The binder, a nanobody, covered a largely helical surface of a DUF4440 domain-containing protein from Bacillales, reaching across to a loop between strands. All structures and binding effects described here were computed, and none was measured.

Target sequence: MTFHFNEAVNDVEDKQLEEHILLLEKQVMEYDYQKLSSLLAEDFREFGNSGTKYTKQDQLDSVINKNSPKHNNRFSVTEFKVNMLSPDVVLATYKTLRERDLKQSLRSSIWQNNGERWQMTFHQGTPTS

Starting binder, numbered sequentially rather than by an antibody scheme: QVQLQESGGGLVQAGGSLRLSCATSTHLFPYYDVAWFRQAPGKEREFVAVLSGFSGKTDYANSVKNRFTISRDNAKNTVYLQMNSLKPEDTAVYYCAASTYAASLYNEDYADNWGQGTQVTVSS

In silico complex, binder last:
């Protein structure tokens, strides 16, 4: 059955893409300048938990000028899922637990492939507790 | 943590060929940029070849162009460097490097995973 083979290949590719996007999300959470600069698209936008809007430059500036403990935050990621919106665009949704204070957030990101790599174009956090 | 293992180095006469392998256990290896670098004694480590994870595009240092070929076998999670027409100046330790996030692993500063290196020695 050609249909079974095609479906099985798609399932494997979807799981591999999901694992790859999860790896990239965790690398964004490291707040390393070089990784952020590579992983955020030039038109990146974020709606943060506090309702503040951030650009790529805002995120890079926060890493350079840091007195902030952002680098020291450790997160647990659960319920990670990706949905392919098009061959080049995925929606990632997940939950984070900040280990320092047990604060939970629901998160969504849009990742786009530009022909060379996946970059995050959008992120939103929504506090739940 | 991605662990990279190089193999296939050795001693070869000038004009000969070797194939280096860089293997890992992660099935995500097709998404990584993978590059070979080399370091001769007393010299800085230099770029040799790169294979882009997503696009599959390859590129080479001018000194090895048309003699070396980088390729990948996704079923084996292995990247190869086929080295033909070897010269004494190709003598070096060859390192496999990977980047999980950058698309252009020409600069070793973007590598976030390294192998331990394999010696290639080309006798005249």
């Amino acid at each position: 059955m050609t249909f079974h083979f095609n479906e099985a290949v798609n399932d494997v590719e979807d799981k591999q893409l999901e694992e790859h996007i999860l790896l990239l999300e965790k690398q964004v959470m490291e707040y390393d300048y070089q990784k952020l600069s590579s992983l955020l698209a030039e038109d990146f936008r974020e709606f943060g938990n506090s309702g503040t809007k951030y650009t790529k430059q805002d995120q890079l500036d926060s890493v350079i000028n840091k007195n902030s403990p952002k680098h020291n935050n450790r997160f647990s990621v659960t319920e990670f899922k990706v949905n392919m919106l098009s061959p080049d665009v995925v929606l990632a949704t997940y939950k984070t637990l900040r280990e320092r204070d047990l604060k939970q957030s629901l998160r969504s990101s849009i990742w786009q492939n530009n022909g060379e790599r996946w970059q995050m174009t959008f992120h939103q956090g929504t506090p739940t507790s | 943590q991605v662990q990279l293992q190089e193999s296939g180095g050795g001693l070869v006469q000038a004009g000969g060929s070797l194939r280096l392998s860089c293997a890992t256990s992660t099935h995500l290896f097709p998404y990584y940029d993978v590059a070979w670098f080399r370091q001769a004694p007393g010299k800085e480590r230099e770029f040799v070849a790169v294979l882009s994870g997503f696009s599959g595009k390859t590129d080479y240092a001018n000194s090895v162009k048309n003699r070396f070929t980088i390729s990948r076998d996704n079923a084996k999670n292995t990247v190869y460097l086929q080295m033909n027409s070897l010269k004494p100046e190709d003598t070096a330790v060859y390192y496999c490097a990977a980047s999980t996030y950058a698309a252009s692993l020409y600069n070793e500063d973007y590598a976030d995973n390294w192998g331990q290196g394999t010696q290639v020695t080309v006798s005249s």

At the outset, the binder's CDR1 lay along the target's helix from Gln16 to Leu23. CDR2 met the target's loop around Glu116, while CDR3 spanned its helical residues from Leu23 to Leu39. This design was the first running best.

## Mutant 1

K57M/T100K was predicted to destabilize the complex greatly. The binder's Lys57 had formed a salt bridge with the target's Glu116, and its Thr100 had packed against the target's Leu23 and hydrogen-bonded to Gln27. Methionine lacks the charge, and lysine may have been too long for threonine's place, but no reliable pose emerged to test either idea.

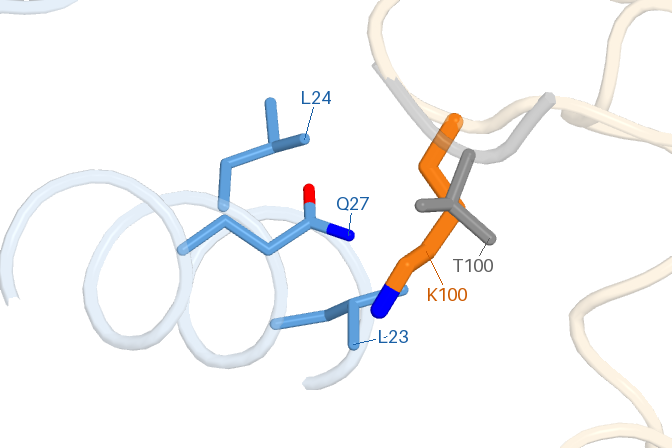
T100K laid onto the earlier pose, with the old side chain gray, the new one orange and the target's Leu23, Leu24 and Gln27 blue. Here and below, any dashes link polar atoms that lie close in one sampled model; the discussion ignores those that don't recur across predictions.

## Mutant 2

V34M/S52R/F54I/D109N far outperformed the running best in the predictions and replaced it. In CDR2, Ser52 had only grazed the target's Glu116, whereas the longer, positive Arg52 formed a salt bridge with it. Ile54 traded phenylalanine's contacts with the target's Asn113 and Gly115 for Arg117, staying against Glu116, to which the binder's Ser55 now hydrogen-bonded.

The binder's Met34 made no lasting contact, and its Asn109 kept the backbone hydrogen bond to the target's Gln34. Some CDR1 contacts were lost. Better pairing with Glu116 plausibly helped, though no substitution was isolated.

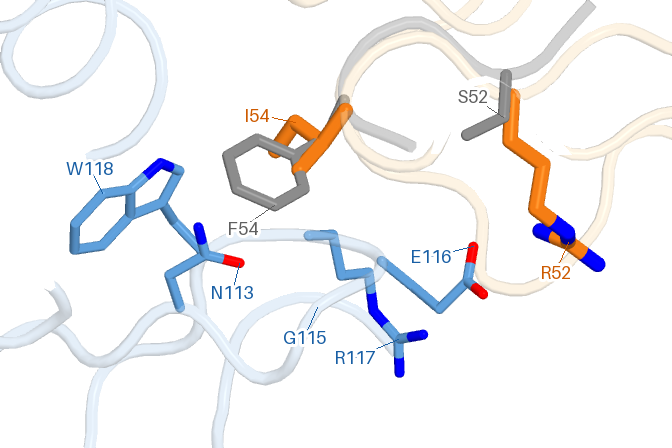
F54I and S52R beside the target's Asn113, Gly115, Glu116 and Arg117.

## Mutant 3

Judged against the running best, I54T/T100I conferred much weaker predicted binding. No trustworthy pose was found. Threonine offers less nonpolar surface than the binder's Ile54 had laid against the target's Glu116 and Arg117, and isoleucine lacks the hydroxyl with which Thr100 could bond to the target's Gln27. Either loss could have mattered.

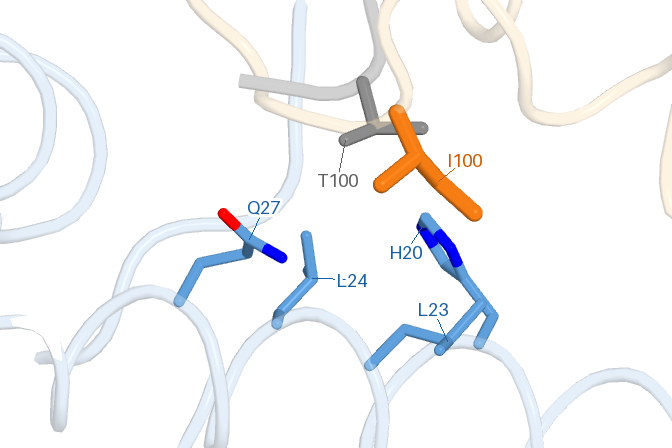
T100I among the target's His20, Leu23, Leu24 and Gln27.

## Mutant 4

The K57R/Y101L form was expected to grip the target less tightly than the running best. The binder's Lys57 by now scarcely reached the target's Glu116, and arginine restored a salt bridge. In CDR3, Leu101 kept tyrosine's packing on the target's Lys35 and Leu39 and its backbone bond to Ser38, but lost both packing and hydrogen bonding with Gln34. That loss may have outweighed the new charge pair.

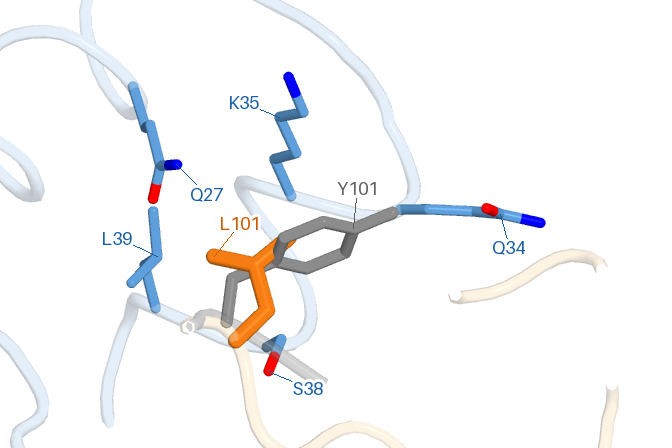
Y101L beside the target's Gln34, Lys35, Ser38 and Leu39.

## Mutant 5

With L28I/Y31N/I54R/N109F, the modelled complex was far less stable. The binder's Leu28 and Tyr31 had lain on the target's helix around Gln16, Ile54 on its loop, and Asn109 against its Gln34. All these contacts vanished as the binder adopted a different pose, with Arg54 against the target's Ile64 and Asn31 brushing Asn65. The cause could not be assigned to any one substitution.

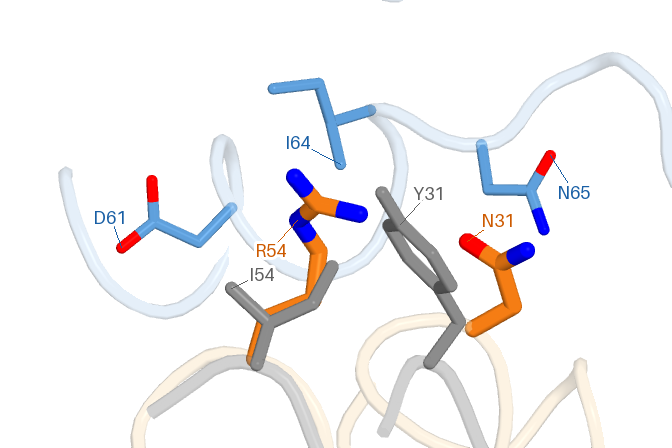
I54R and Y31N near the target's Asp61, Ile64 and Asn65, with the old binder laid onto the new pose.

## Mutant 6

Given L28Y/Y110M, the binder was predicted to bind much worse. Its Leu28 had packed on the target's Gln16 and Glu19, but tyrosine only skimmed Gln16, suggesting that a long, flat ring fitted this spot poorly. The binder's Met110 still met the target's Gln34, although its Tyr101 stopped packing there.

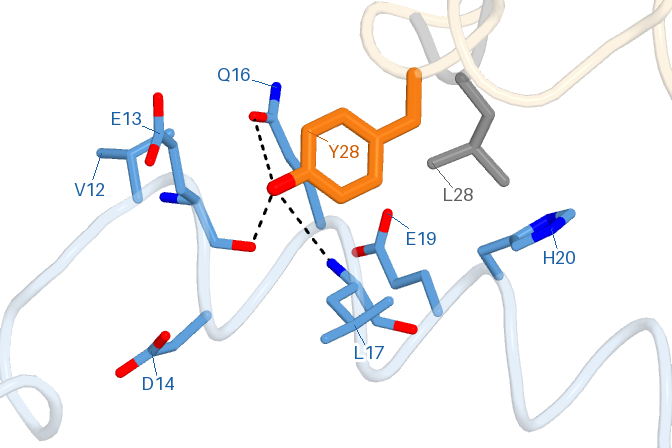
L28Y beside the target's Gln16, Glu19 and His20.

## Mutant 7

R52T/I54F/A102G/Y106K strongly destabilized the computed complex. The binder's short, neutral Thr52 lost the salt bridge to the target's Glu116, and Ser55 lost its hydrogen bond there. Phe54 shifted the packing from the target's Glu116 and Arg117 to Asn113 and Gly115. Binder positions 102 and 106 had little or no contact before or after, so the weakened hold on Glu116 seemed the likeliest explanation.

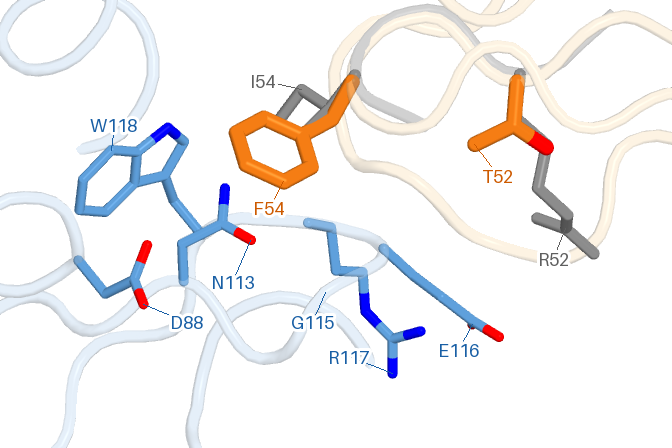
I54F and R52T beside the target's Asn113, Gly115, Glu116 and Arg117.

## Mutant 8

Y31F roughly matched the running best in predicted binding and was not carried forward. The binder's Phe31 packed on the target's Gln16, Leu17 and His20 just as tyrosine had. The hydroxyl therefore appeared dispensable.

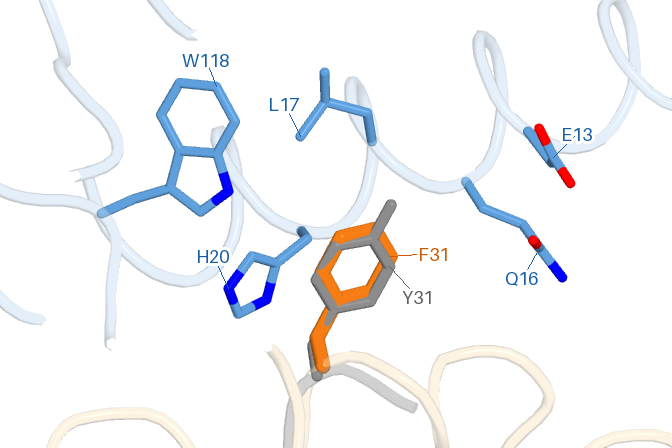
Y31F against the target's Gln16, Leu17 and His20.

## Mutant 9

Relative to the running best, L28H/I54Y/T100N/A102P sharply diminished predicted binding. No dependable pose remained to interpret. The substitutions made the binder's Leu28 more polar, enlarged Ile54 at the target's loop, and replaced Thr100, the partner of the target's Gln27. Proline at 102 may also have constrained the CDR3 backbone.

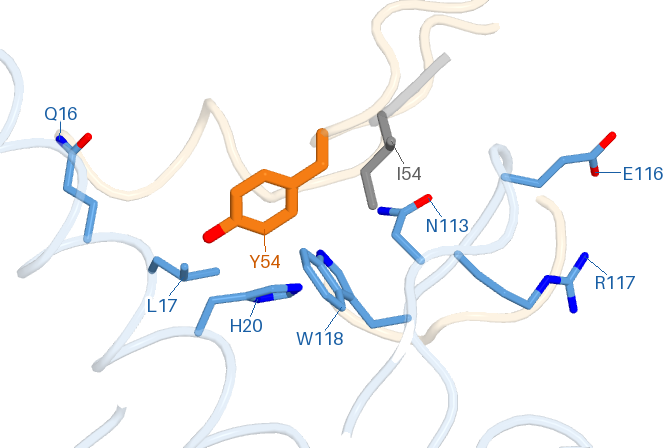
I54Y with the target's Asn113, Glu116, Arg117 and Trp118.

## Mutant 10

The L28M/Y31P form held the target far less tightly in the model. The binder's Met28 lost leucine's packing on the target's Gln16 and Glu19, and Pro31 kept His20 but not Gln16 or Leu17. The binder's His27 also lost its hydrogen bond to the target's Glu19. CDR1 had apparently loosened from the helix.

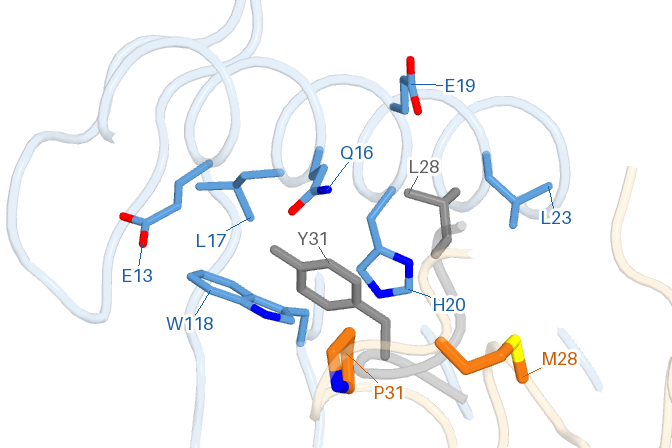
Y31P and L28M along the target's Gln16, Leu17, Glu19 and His20.

## Mutant 11

Once the binder acquired Y31N, the complex was predicted to be less stable. Its small, polar Asn31 reached the target's His20 but no longer Gln16 or Leu17. Because phenylalanine had been tolerated here, the broad aromatic ring was probably what this patch of helix favored.

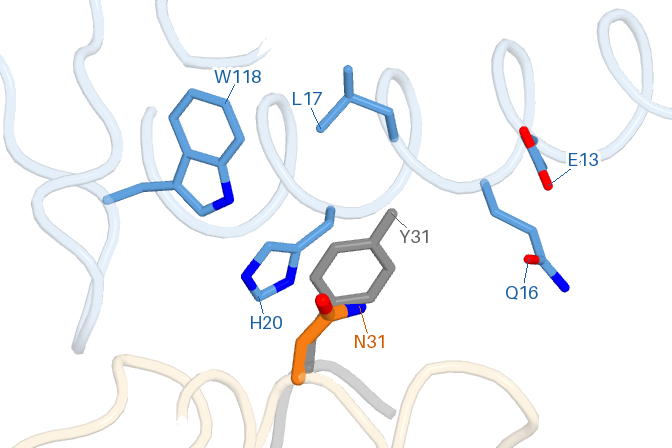
Y31N near the target's Gln16, Leu17 and His20.

## Mutant 12

Y110W was expected to make the binder bind better, and this mutant became the running best. The binder's Tyr110 had packed on the target's Gln34, yet the larger tryptophan hardly touched it, so direct contact did not explain the gain.

Nearby, the binder's Asp112 gained a salt bridge with the target's Lys35, perhaps through a shift of CDR3. Like charges also drew close: binder Asp112 to target Glu30, and binder Arg52 to target Arg117.

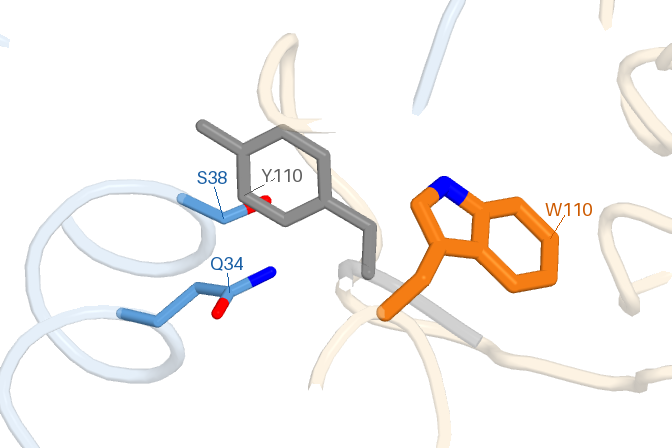
Y110W beside the target's Gln34 and Ser38.

## Mutant 13

Y31K/S55L was computed to destabilize the complex severely, and no credible pose was obtained. Lysine removed the binder's ring from the target's Gln16, Leu17 and His20, while leucine removed the Ser55 hydroxyl that had bonded to the target's Glu116. Both CDR1 and CDR2 may thus have lost their footing.

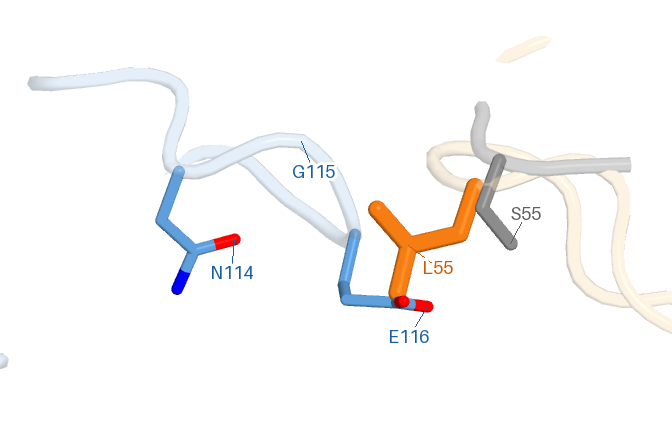
S55L laid onto the earlier pose, beside the target's Asn114, Gly115 and Glu116.

## Mutant 14

S104N/A111Y outperformed the running best in predicted binding and took its place. Neither CDR3 position contacted the target steadily, before or after. However, the binder's Trp110 now packed on the target's Gln34 and Ser38, its Arg52 again bridged to the target's Glu116, and its Asp112 no longer sat close to the target's Glu30. The pair may have acted indirectly, by reshaping CDR3.

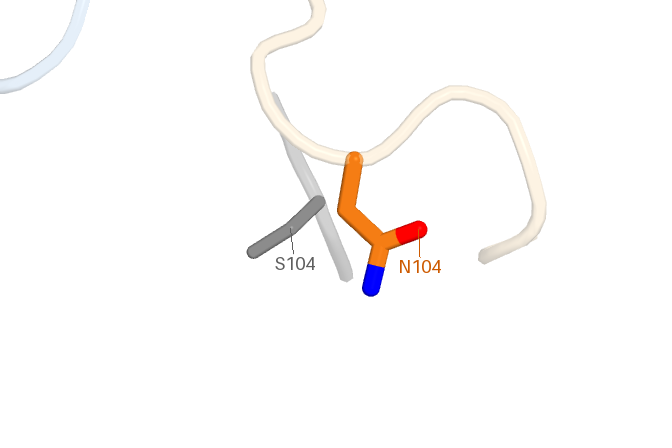
S104N, with no target residue close enough to be drawn.

## Mutant 15

Against the running best, T100W conferred greatly diminished predicted binding. The binder's Trp100 packed widely, on the target's His20, Leu23, Leu24 and Gln27, but lost threonine's hydrogen bond to Gln27. The binder's Trp110 also came off the target's Ser38. Extra packing apparently could not compensate at a site suited to a small hydroxyl-bearing side chain.

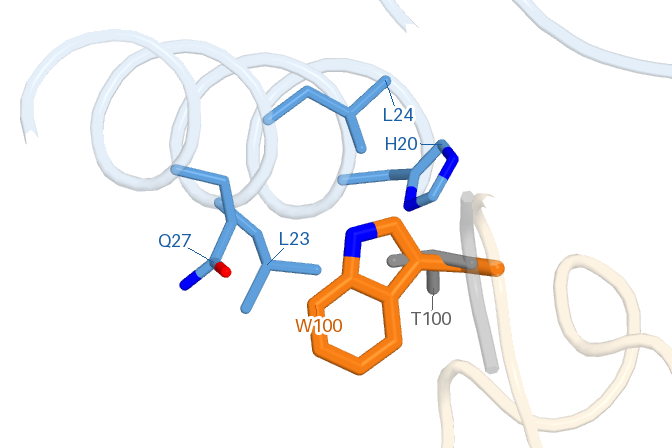
T100W among the target's His20, Leu23, Leu24 and Gln27.

## Mutant 16

The S55L/Y101I form was predicted to grip the target much less tightly. The binder's Leu55 rested on the target's Gly115 instead of hydrogen-bonding to Glu116. Its Ile101 preserved tyrosine's contacts with the target's Lys35, Ser38 and Leu39. The contacts pointed to the lost serine bond, although the missing ring at 101 could also have contributed.

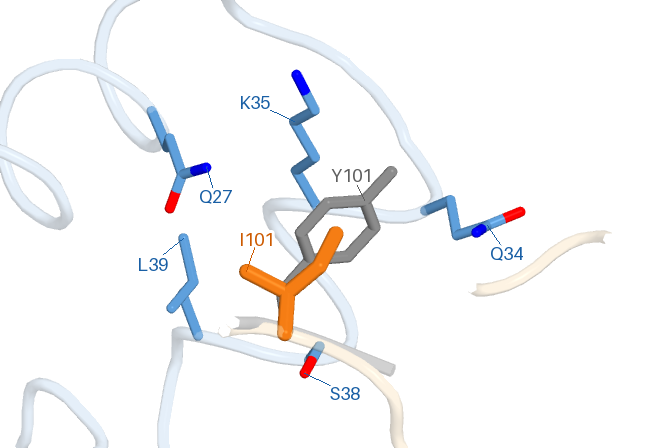
Y101I beside the target's Lys35, Ser38 and Leu39.

## What the target favored

The best design overall was mutant 14, carrying V34M/S52R/F54I/S104N/D109N/Y110W/A111Y. Its interface was modelled with confidence, and its predicted binding far exceeded that of the start.

Final binder: QVQLQESGGGLVQAGGSLRLSCATSTHLFPYYDMAWFRQAPGKEREFVAVLRGISGKTDYANSVKNRFTISRDNAKNTVYLQMNSLKPEDTAVYYCAASTYAANLYNENWYDNWGQGTQVTVSS

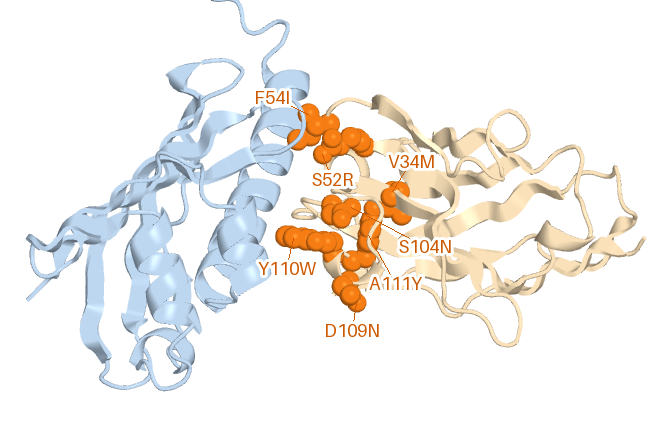
The final complex, with the target pale blue, the binder pale orange and side chains that differ from the start as orange spheres.

Along the target's helix from Gln16 to His20, the predictions favored an aromatic ring at binder position 31, beside Leu28 and a hydrogen-bonding His27. At the target's Glu116, they favored a positive Arg52, a compact nonpolar Ile54 and the Ser55 hydroxyl, although these were never tested singly.

In CDR3, the predictions favored the small, polar Thr100 facing the target's Gln27 and Tyr101 over its Lys35 and Leu39. They also favored Trp110 near the target's Gln34 and Ser38, accompanied by Asn104 and Tyr111, with an acidic Asp112 opposite its Lys35.

The clearest things to avoid in the binder were bulk at 100 and loss of the ring at 31. Replacing Leu28, Ser55 or Tyr101 also fared poorly, though always alongside other substitutions. Across these predictions, preserving the polar bonds to the target's Gln27 and Glu116 appeared more useful than adding nonpolar surface in their place.